The chemical problem at this site is how to cover greasy and charged surface with a single binder. The target, a DUF385 domain-containing protein from a Chloroflexota bacterium, presents helices rich in methionine and aromatic side chains alongside arginines and aspartates. Burying the former sheds water favorably, while burying the latter is costly without polar partners.

The binder is a nanobody with three variable loops, CDR1 to CDR3. None of these binders has been made or assayed, and all structures and binding effects are computed.

Target: MTTLQGNNPNSPPPPPAWFNKMMLWMLRSPLHGIVSKDIMLITIAGRKSGKKYTLPVSYVREGNKVICSTDRAVRLWWRNLRGGANVTLWLRGKEVTGQATVIYDDPEAIAKGIETMLKYVPRDAKYYNVRLDGGKRPLAEDIAQSAQHRVIVEIKI

Starting nanobody: QVQLQESGGGLVQAGGSLRVSCAASGRIFPNMIFAWFRQAPGKEREFLAAMIVGGIAYYGDSVRGRFTISRDYAKNSVDLQLDGLRPEDTAVYYCAAYDPSTINPDLRLPAYWGQGTQVTVSS

Numbering is sequential along each chain and follows no antibody scheme. Every mutation is in the binder, and each mutant is built from and compared with the running best, initially the starting nanobody.

## Mutant 1: Asp106 to Glu

Asp106, in CDR3, forms a salt bridge with target Arg75. Once Glu is introduced, the predicted interaction persists essentially unaltered, so Asp stays.

The longer acid pairs with target Arg150 instead, hydrogen-bonds to Thr70 and rests against Tyr127. Binder Leu107 loses target Tyr127, and binder Arg108 loses target Pro12. This looks like an even trade.

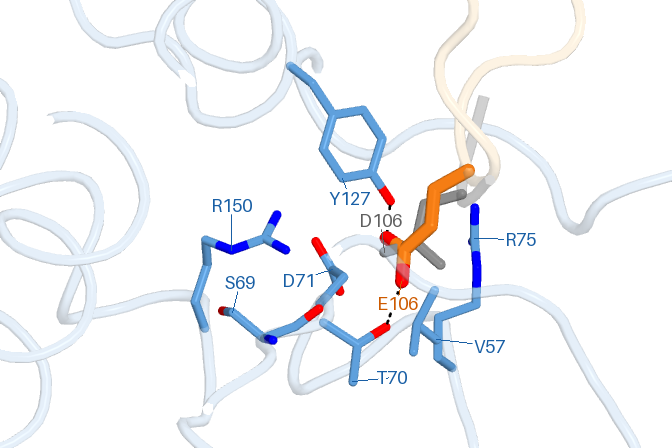
Asp106 to Glu, with the old side chain gray, the new one orange and target residues, including Thr70, Arg75, Tyr127 and Arg150, blue. Here and below, any dashes link polar atoms that lie close in one sampled model; the text follows the consensus of the predictions, so the two can differ.

## Mutant 2: Thr102 to Pro

Thr102, in CDR3, only grazes target Arg123 and Tyr127. With Pro, the binder is predicted to hold the target less firmly, and Thr is retained.

No reliable binding geometry emerges. Proline removes a backbone NH and restricts the chain, so it may disturb the shape of the loop.

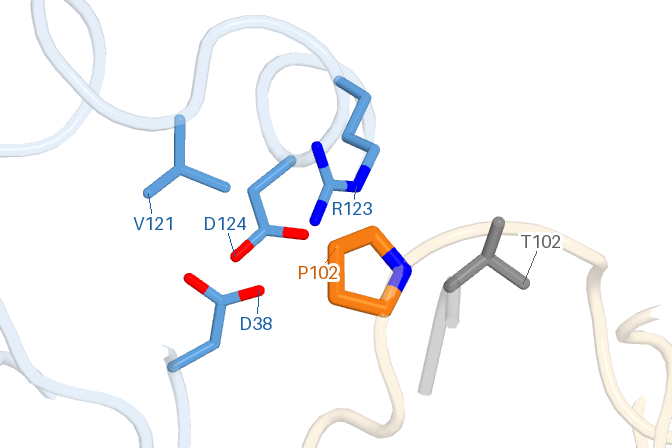
Thr102 to Pro, with target Asp38, Val121, Arg123 and Asp124.

## Mutant 3: Tyr58 to Ile

Tyr58, in CDR2, lies against target Lys21 and Met22. The Ile variant is expected to bind worse and is set aside.

Its placement on the target is uncertain. A shorter, branched side chain may fail to reach the helix that the ring covers.

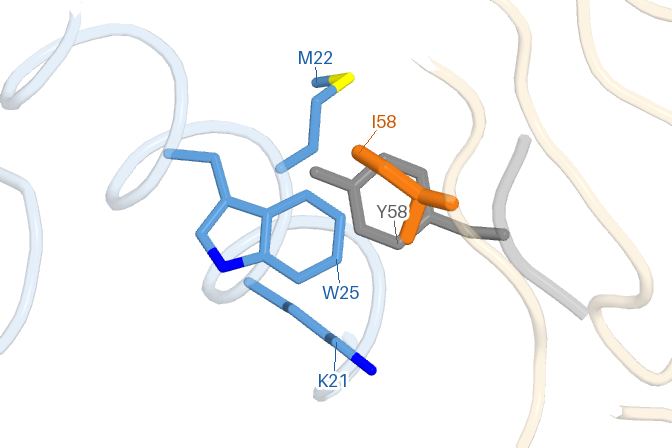
Tyr58 to Ile, with target Lys21, Met22 and Trp25.

## Mutant 4: Tyr58 to Met

Met now replaces the same ring over target Lys21 and Met22. The modelled complex is likely no different in strength from that of the running best, which keeps Tyr.

Met preserves both contacts. Elsewhere, binder Pro100 gains target Ile34 and binder Arg108 loses target Pro12. Together with the Ile result, this suggests that nonpolar reach matters more here than aromaticity.

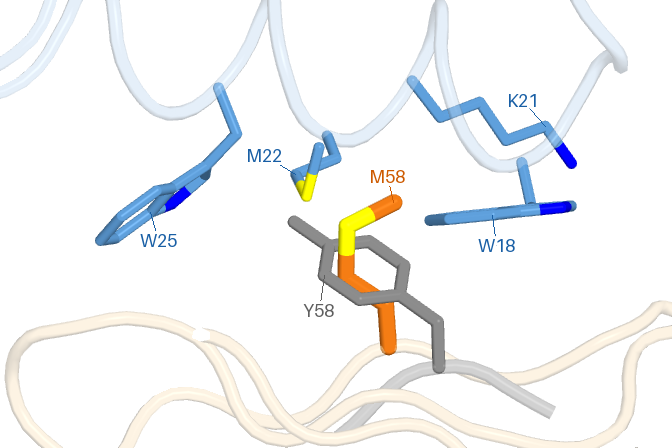
Tyr58 to Met, with target Trp18, Lys21, Met22 and Trp25.

## Mutant 5: Ile103 to Trp and Arg108 to Ala

In CDR3, Ile103 touches target Phe19 and makes a backbone hydrogen bond to Arg123. Arg108 runs along target Pro12 to Pro15, hydrogen-bonding to the Pro13 backbone. This variant is computed to bind about as tightly as the running best, and neither mutation is adopted.

Trp keeps the old contacts and adds target Met22, Met23, Met26 and Val35. Ala lacks the hydrogen bond of Arg and sits by target Pro15, Pro16 and Phe19, while binder Pro100 gains target Ile34. A gain may be cancelling a loss, but the pair cannot establish that.

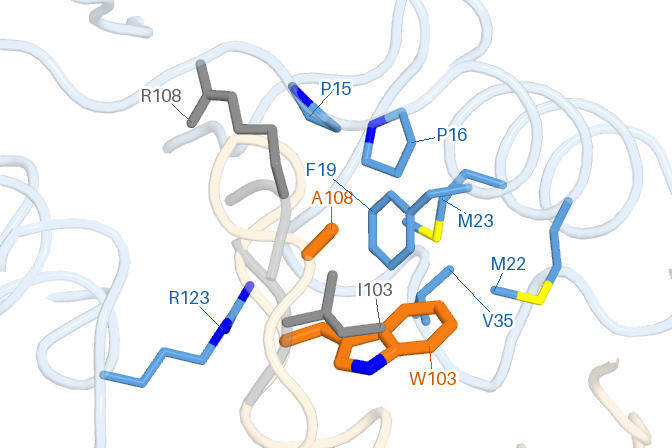
Ile103 to Trp and Arg108 to Ala, with target Pro15, Pro16, Phe19, Met22, Met23 and Val35.

## Mutant 6: Asp106 to Tyr

Tyr removes the charge with which Asp106 pairs with target Arg75. The predicted interaction is largely unaffected, and Asp remains.

The ring settles against target Asp124 and Tyr127. Binder Asn104 loses its hydrogen bond to target Asp124, and binder Leu107 and Arg108 lose target Tyr127 and Pro12, respectively. The salt bridge appears replaceable, perhaps because new packing compensates.

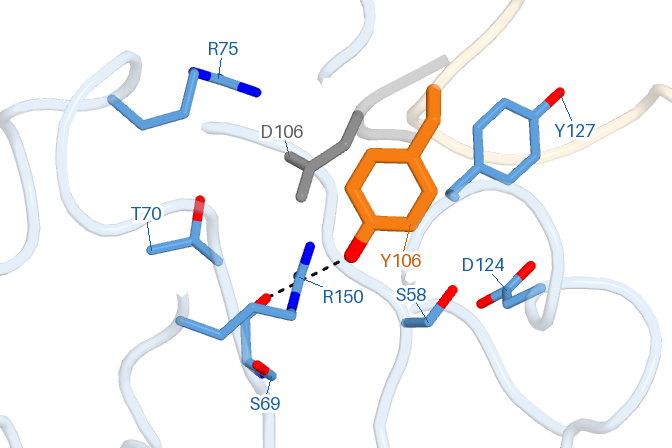
Asp106 to Tyr, with target Arg75, Asp124, Tyr127 and Arg150.

## Mutant 7: Ile52 to Val

Ile52, in CDR2, contacts target Met22. Once Val is introduced, modelled binding stays much the same, so Ile is kept.

Val still reaches target Met22, which suggests that the extra carbon contributes little. Again binder Pro100 gains target Ile34 and binder Arg108 loses target Pro12.

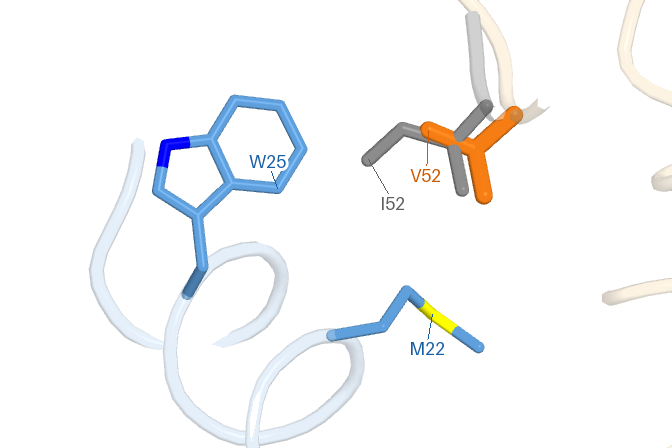
Ile52 to Val, with target Met22 and Trp25.

## Mutant 8: Ile33 to Met and Asp106 to Leu

Ile33, in CDR1, has no consistent partner on the target, whereas Asp106 pairs with target Arg75. With Met and Leu in their places, the binder is expected to grip less firmly, and both are dropped.

The complex cannot be modelled with confidence. Leu may suit its polar surroundings poorly, or Met may disturb the binder's own packing. Since Tyr is tolerated at 106, lost charge alone is an unlikely explanation.

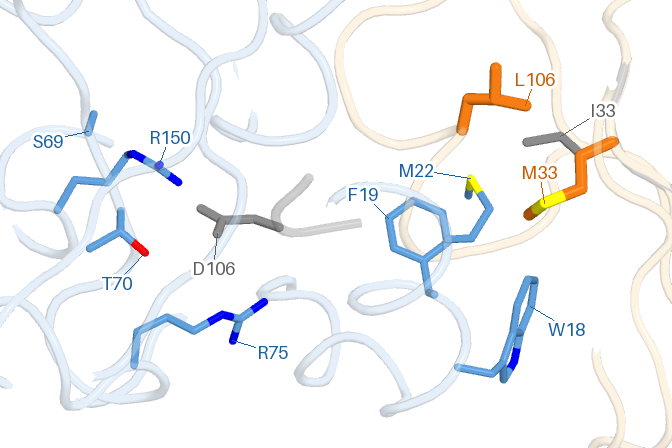
Ile33 to Met and Asp106 to Leu, laid onto the earlier design's pose, with target Trp18, Phe19, Met22, Thr70, Arg75 and Arg150.

## Mutant 9: Asp106 to Ser and Arg108 to Ile

These mutations remove the acid facing target Arg75 and the base lying along target Pro12 to Pro15. The variant is predicted to bind about as well, leaving the running best unchanged.

Ser only brushes target Arg75 and the nearby prolines, Ile meets target Phe19, and binder Pro100 gains target Ile34. Apparently this design can spare both charges when they go together.

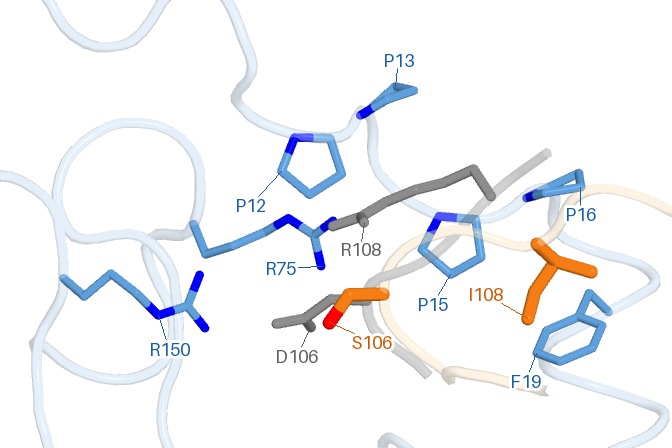
Asp106 to Ser and Arg108 to Ile, with target Pro12, Pro13, Pro15, Phe19 and Arg75.

## Mutant 10: Ile33 to Arg and Pro105 to Leu

Ile33 makes no lasting target contact, while Pro105, in CDR3, nestles against target Ile39, Pro56 and Val57. The predicted complex is likely far looser than with the running best, and the pair is discarded.

No dependable structure is obtained. Arg could put charge where the binder needs nonpolar packing, or branched Leu could fit the target poorly. The two effects cannot be separated.

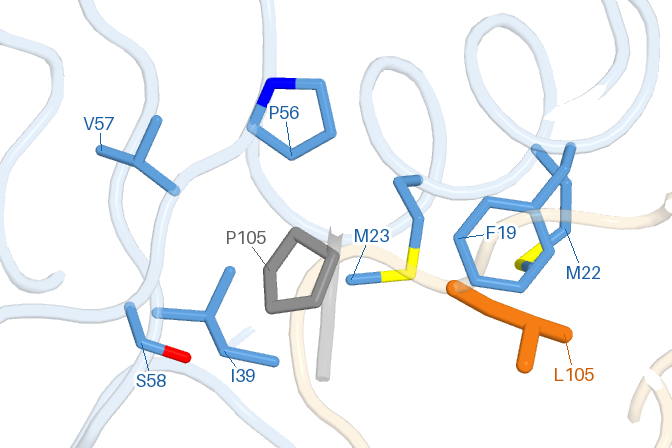
Pro105 to Leu, laid onto the earlier design's pose, with target Phe19, Ile39, Pro56 and Val57.

## Mutant 11: Pro105 to Glu

Here Pro105 alone changes, at its contact with target Ile39, Pro56 and Val57. The Glu variant is computed to bind less tightly than the running best, which retains Pro.

Its binding arrangement is unresolved. A plausible cost is stripping water from a carboxylate in a nonpolar patch that offers no countercharge.

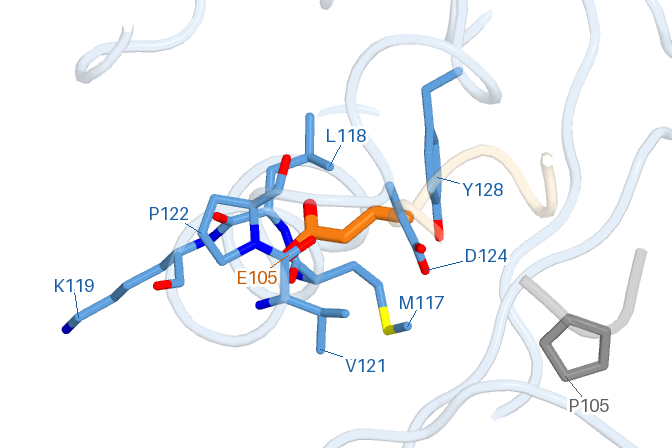
Pro105 to Glu, laid onto the earlier design's pose, with target Lys119, Val121, Pro122, Asp124 and Tyr128.

## Mutant 12: Pro105 to Met and Leu107 to Tyr

Pro105 occupies the target's Ile39, Pro56 and Val57 patch, and Leu107 leans on target Tyr127. With Met and Tyr installed, the predicted interaction benefits greatly, and this mutant becomes the running best.

Met keeps that patch, extends to target Pro15 and Phe19, and makes a backbone hydrogen bond to Ser58. Unlike proline, it has a backbone NH to offer. Tyr keeps the contact with target Tyr127 and hydrogen-bonds to that residue's backbone and to Arg150. Binder Thr102 also gains a backbone hydrogen bond to target Tyr127, while binder Pro100 and Ile103 pick up target Ile34 and Ile39, respectively.

A flexible nonpolar chain and a ring with a polar tip plausibly suit their different surroundings, but neither mutation can be credited alone.

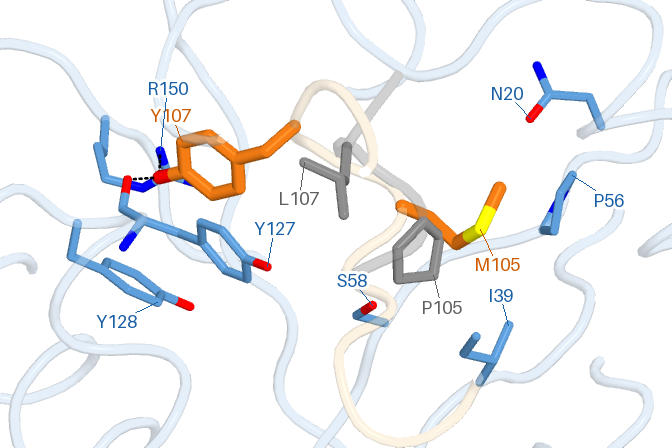
Pro105 to Met and Leu107 to Tyr, with target Ile39, Pro56, Ser58, Tyr127 and Arg150.

## Mutant 13: Tyr58 to Ser and Arg108 to Ser

In the new running best, Tyr58 covers target Met22 and Trp25, and Arg108 touches target Pro13 with a hydrogen bond between their backbones. Once both serines are introduced, the modelled interaction weakens sharply, and neither is kept.

Ser58 has no stable target contact, Ser108 merely skims target Pro13 to Pro15, and binder Val53 loses target Ile34. Lost reach at 58 would agree with the earlier mutants, although the change at 108 may contribute.

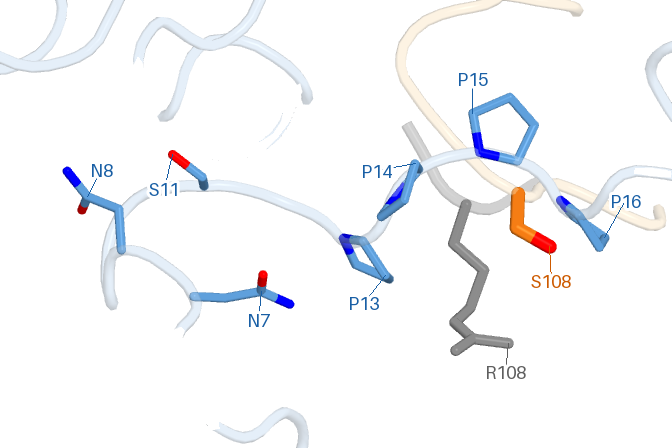
Arg108 to Ser, with target Pro13, Pro14, Pro15 and Pro16.

## Mutant 14: Ser101 to Thr

Ser101, in CDR3, makes a backbone hydrogen bond to target Arg123. With Thr, the binder is predicted to hold on about as firmly, so Ser stays.

The bond survives, and binder Asn31 gains target Ile34. An added methyl group probably matters little to a contact made through the backbone.

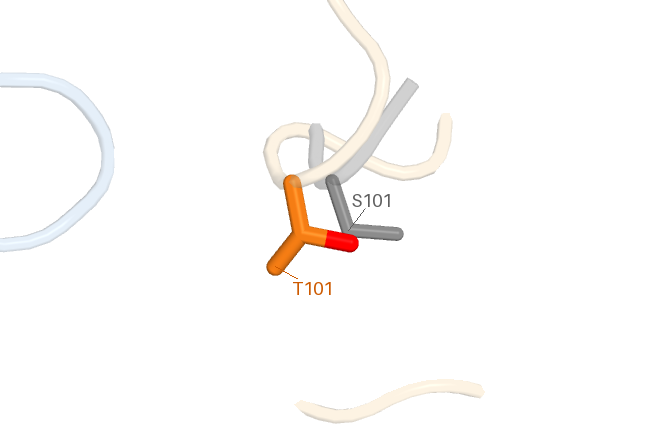
Ser101 to Thr, with no target residue close enough to be drawn.

## Mutant 15: Ile103 to Trp

Ile103 now contacts target Phe19 and Ile39. The Trp variant is expected to bind better and becomes the running best, with Met105 and Tyr107 carried along.

The indole spans target Phe19, Met22, Met23 and Val35, and binder Asn31 gains target Ile34. Burying more nonpolar surface presumably outweighs the loss of binder Ile52's contact with target Met26 and binder Arg108's backbone bond to target Pro13. In mutant 5, the accompanying Ala108 or the different neighbors at 105 and 107 may have masked this benefit.

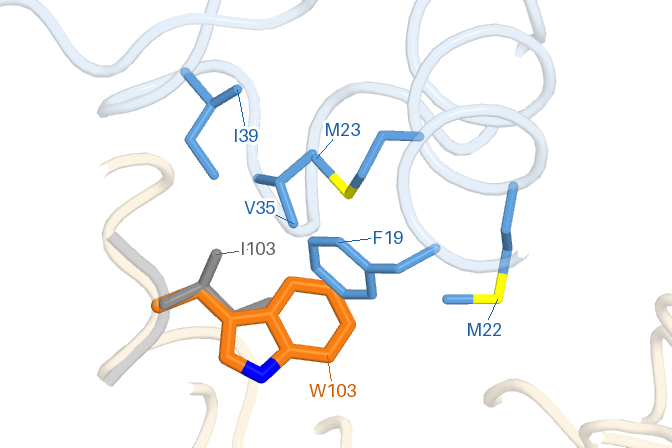
Ile103 to Trp, with target Phe19, Met22, Met23, Val35 and Ile39.

## Mutant 16: Trp103 to Glu

Glu replaces the indole lying across target Phe19, Met22, Met23 and Val35. The computed complex is likely much looser than with the running best, so Trp remains.

Glu touches only target Phe19, and binder Asn31 and Pro100 both lose target Ile34. Binder Ile52 gains target Met22 and binder Arg108 recovers its bond to target Pro13, but these seem small compensation for lost packing and a charge among greasy side chains.

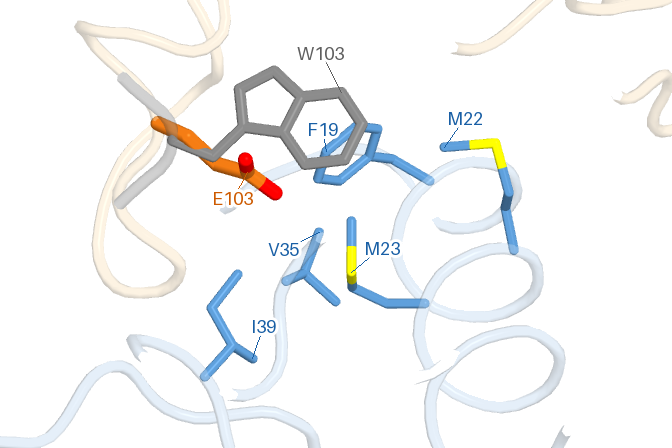
Trp103 to Glu, with target Phe19, Met22, Met23, Val35 and Ile39.

## What the predictions favor

The overall best is mutant 15, carrying Ile103 to Trp, Pro105 to Met and Leu107 to Tyr. Its interface is modelled confidently, and it is predicted to bind far better than the starting nanobody.

Final nanobody: QVQLQESGGGLVQAGGSLRVSCAASGRIFPNMIFAWFRQAPGKEREFLAAMIVGGIAYYGDSVRGRFTISRDYAKNSVDLQLDGLRPEDTAVYYCAAYDPSTWNMDYRLPAYWGQGTQVTVSS

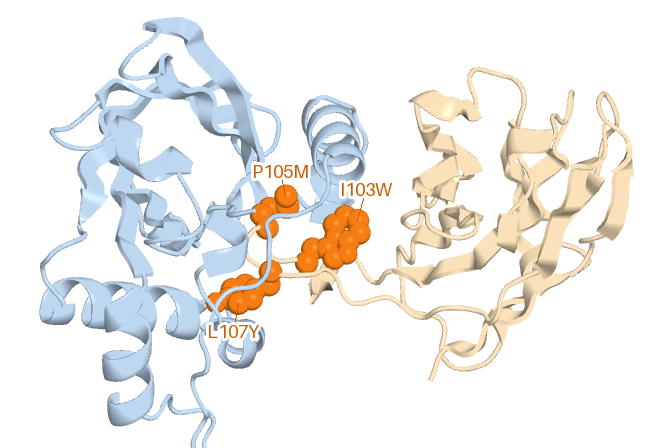
The final complex, with the target pale blue, the binder pale orange and side chains that differ from the start as orange spheres.

The predictions favor a CDR3 that fills the target's nonpolar surface and hydrogen-bonds along its polar edge. Binder position 103 prefers a large aromatic against target Phe19, Met22, Met23 and Val35. Met105, covering target Ile39, Pro56 and Val57, is favored in combination with Tyr107, which engages target Tyr127 and Arg150. In CDR2, position 58 appears to need a long, largely nonpolar side chain such as Tyr or Met. Framework Phe37 and Phe47 cover target Trp18, though neither is varied here.

Positions 52 and 101 accept conservative changes. Positions 106 and 108 tolerate several replacements in the starting design, although Asp106 pairs with both target Arg75 and Arg150 in the final one. The predictions argue against acids at 103 or 105, proline at 102 and short side chains at 58. Changing Ile33 also warrants caution, though its effect is never isolated.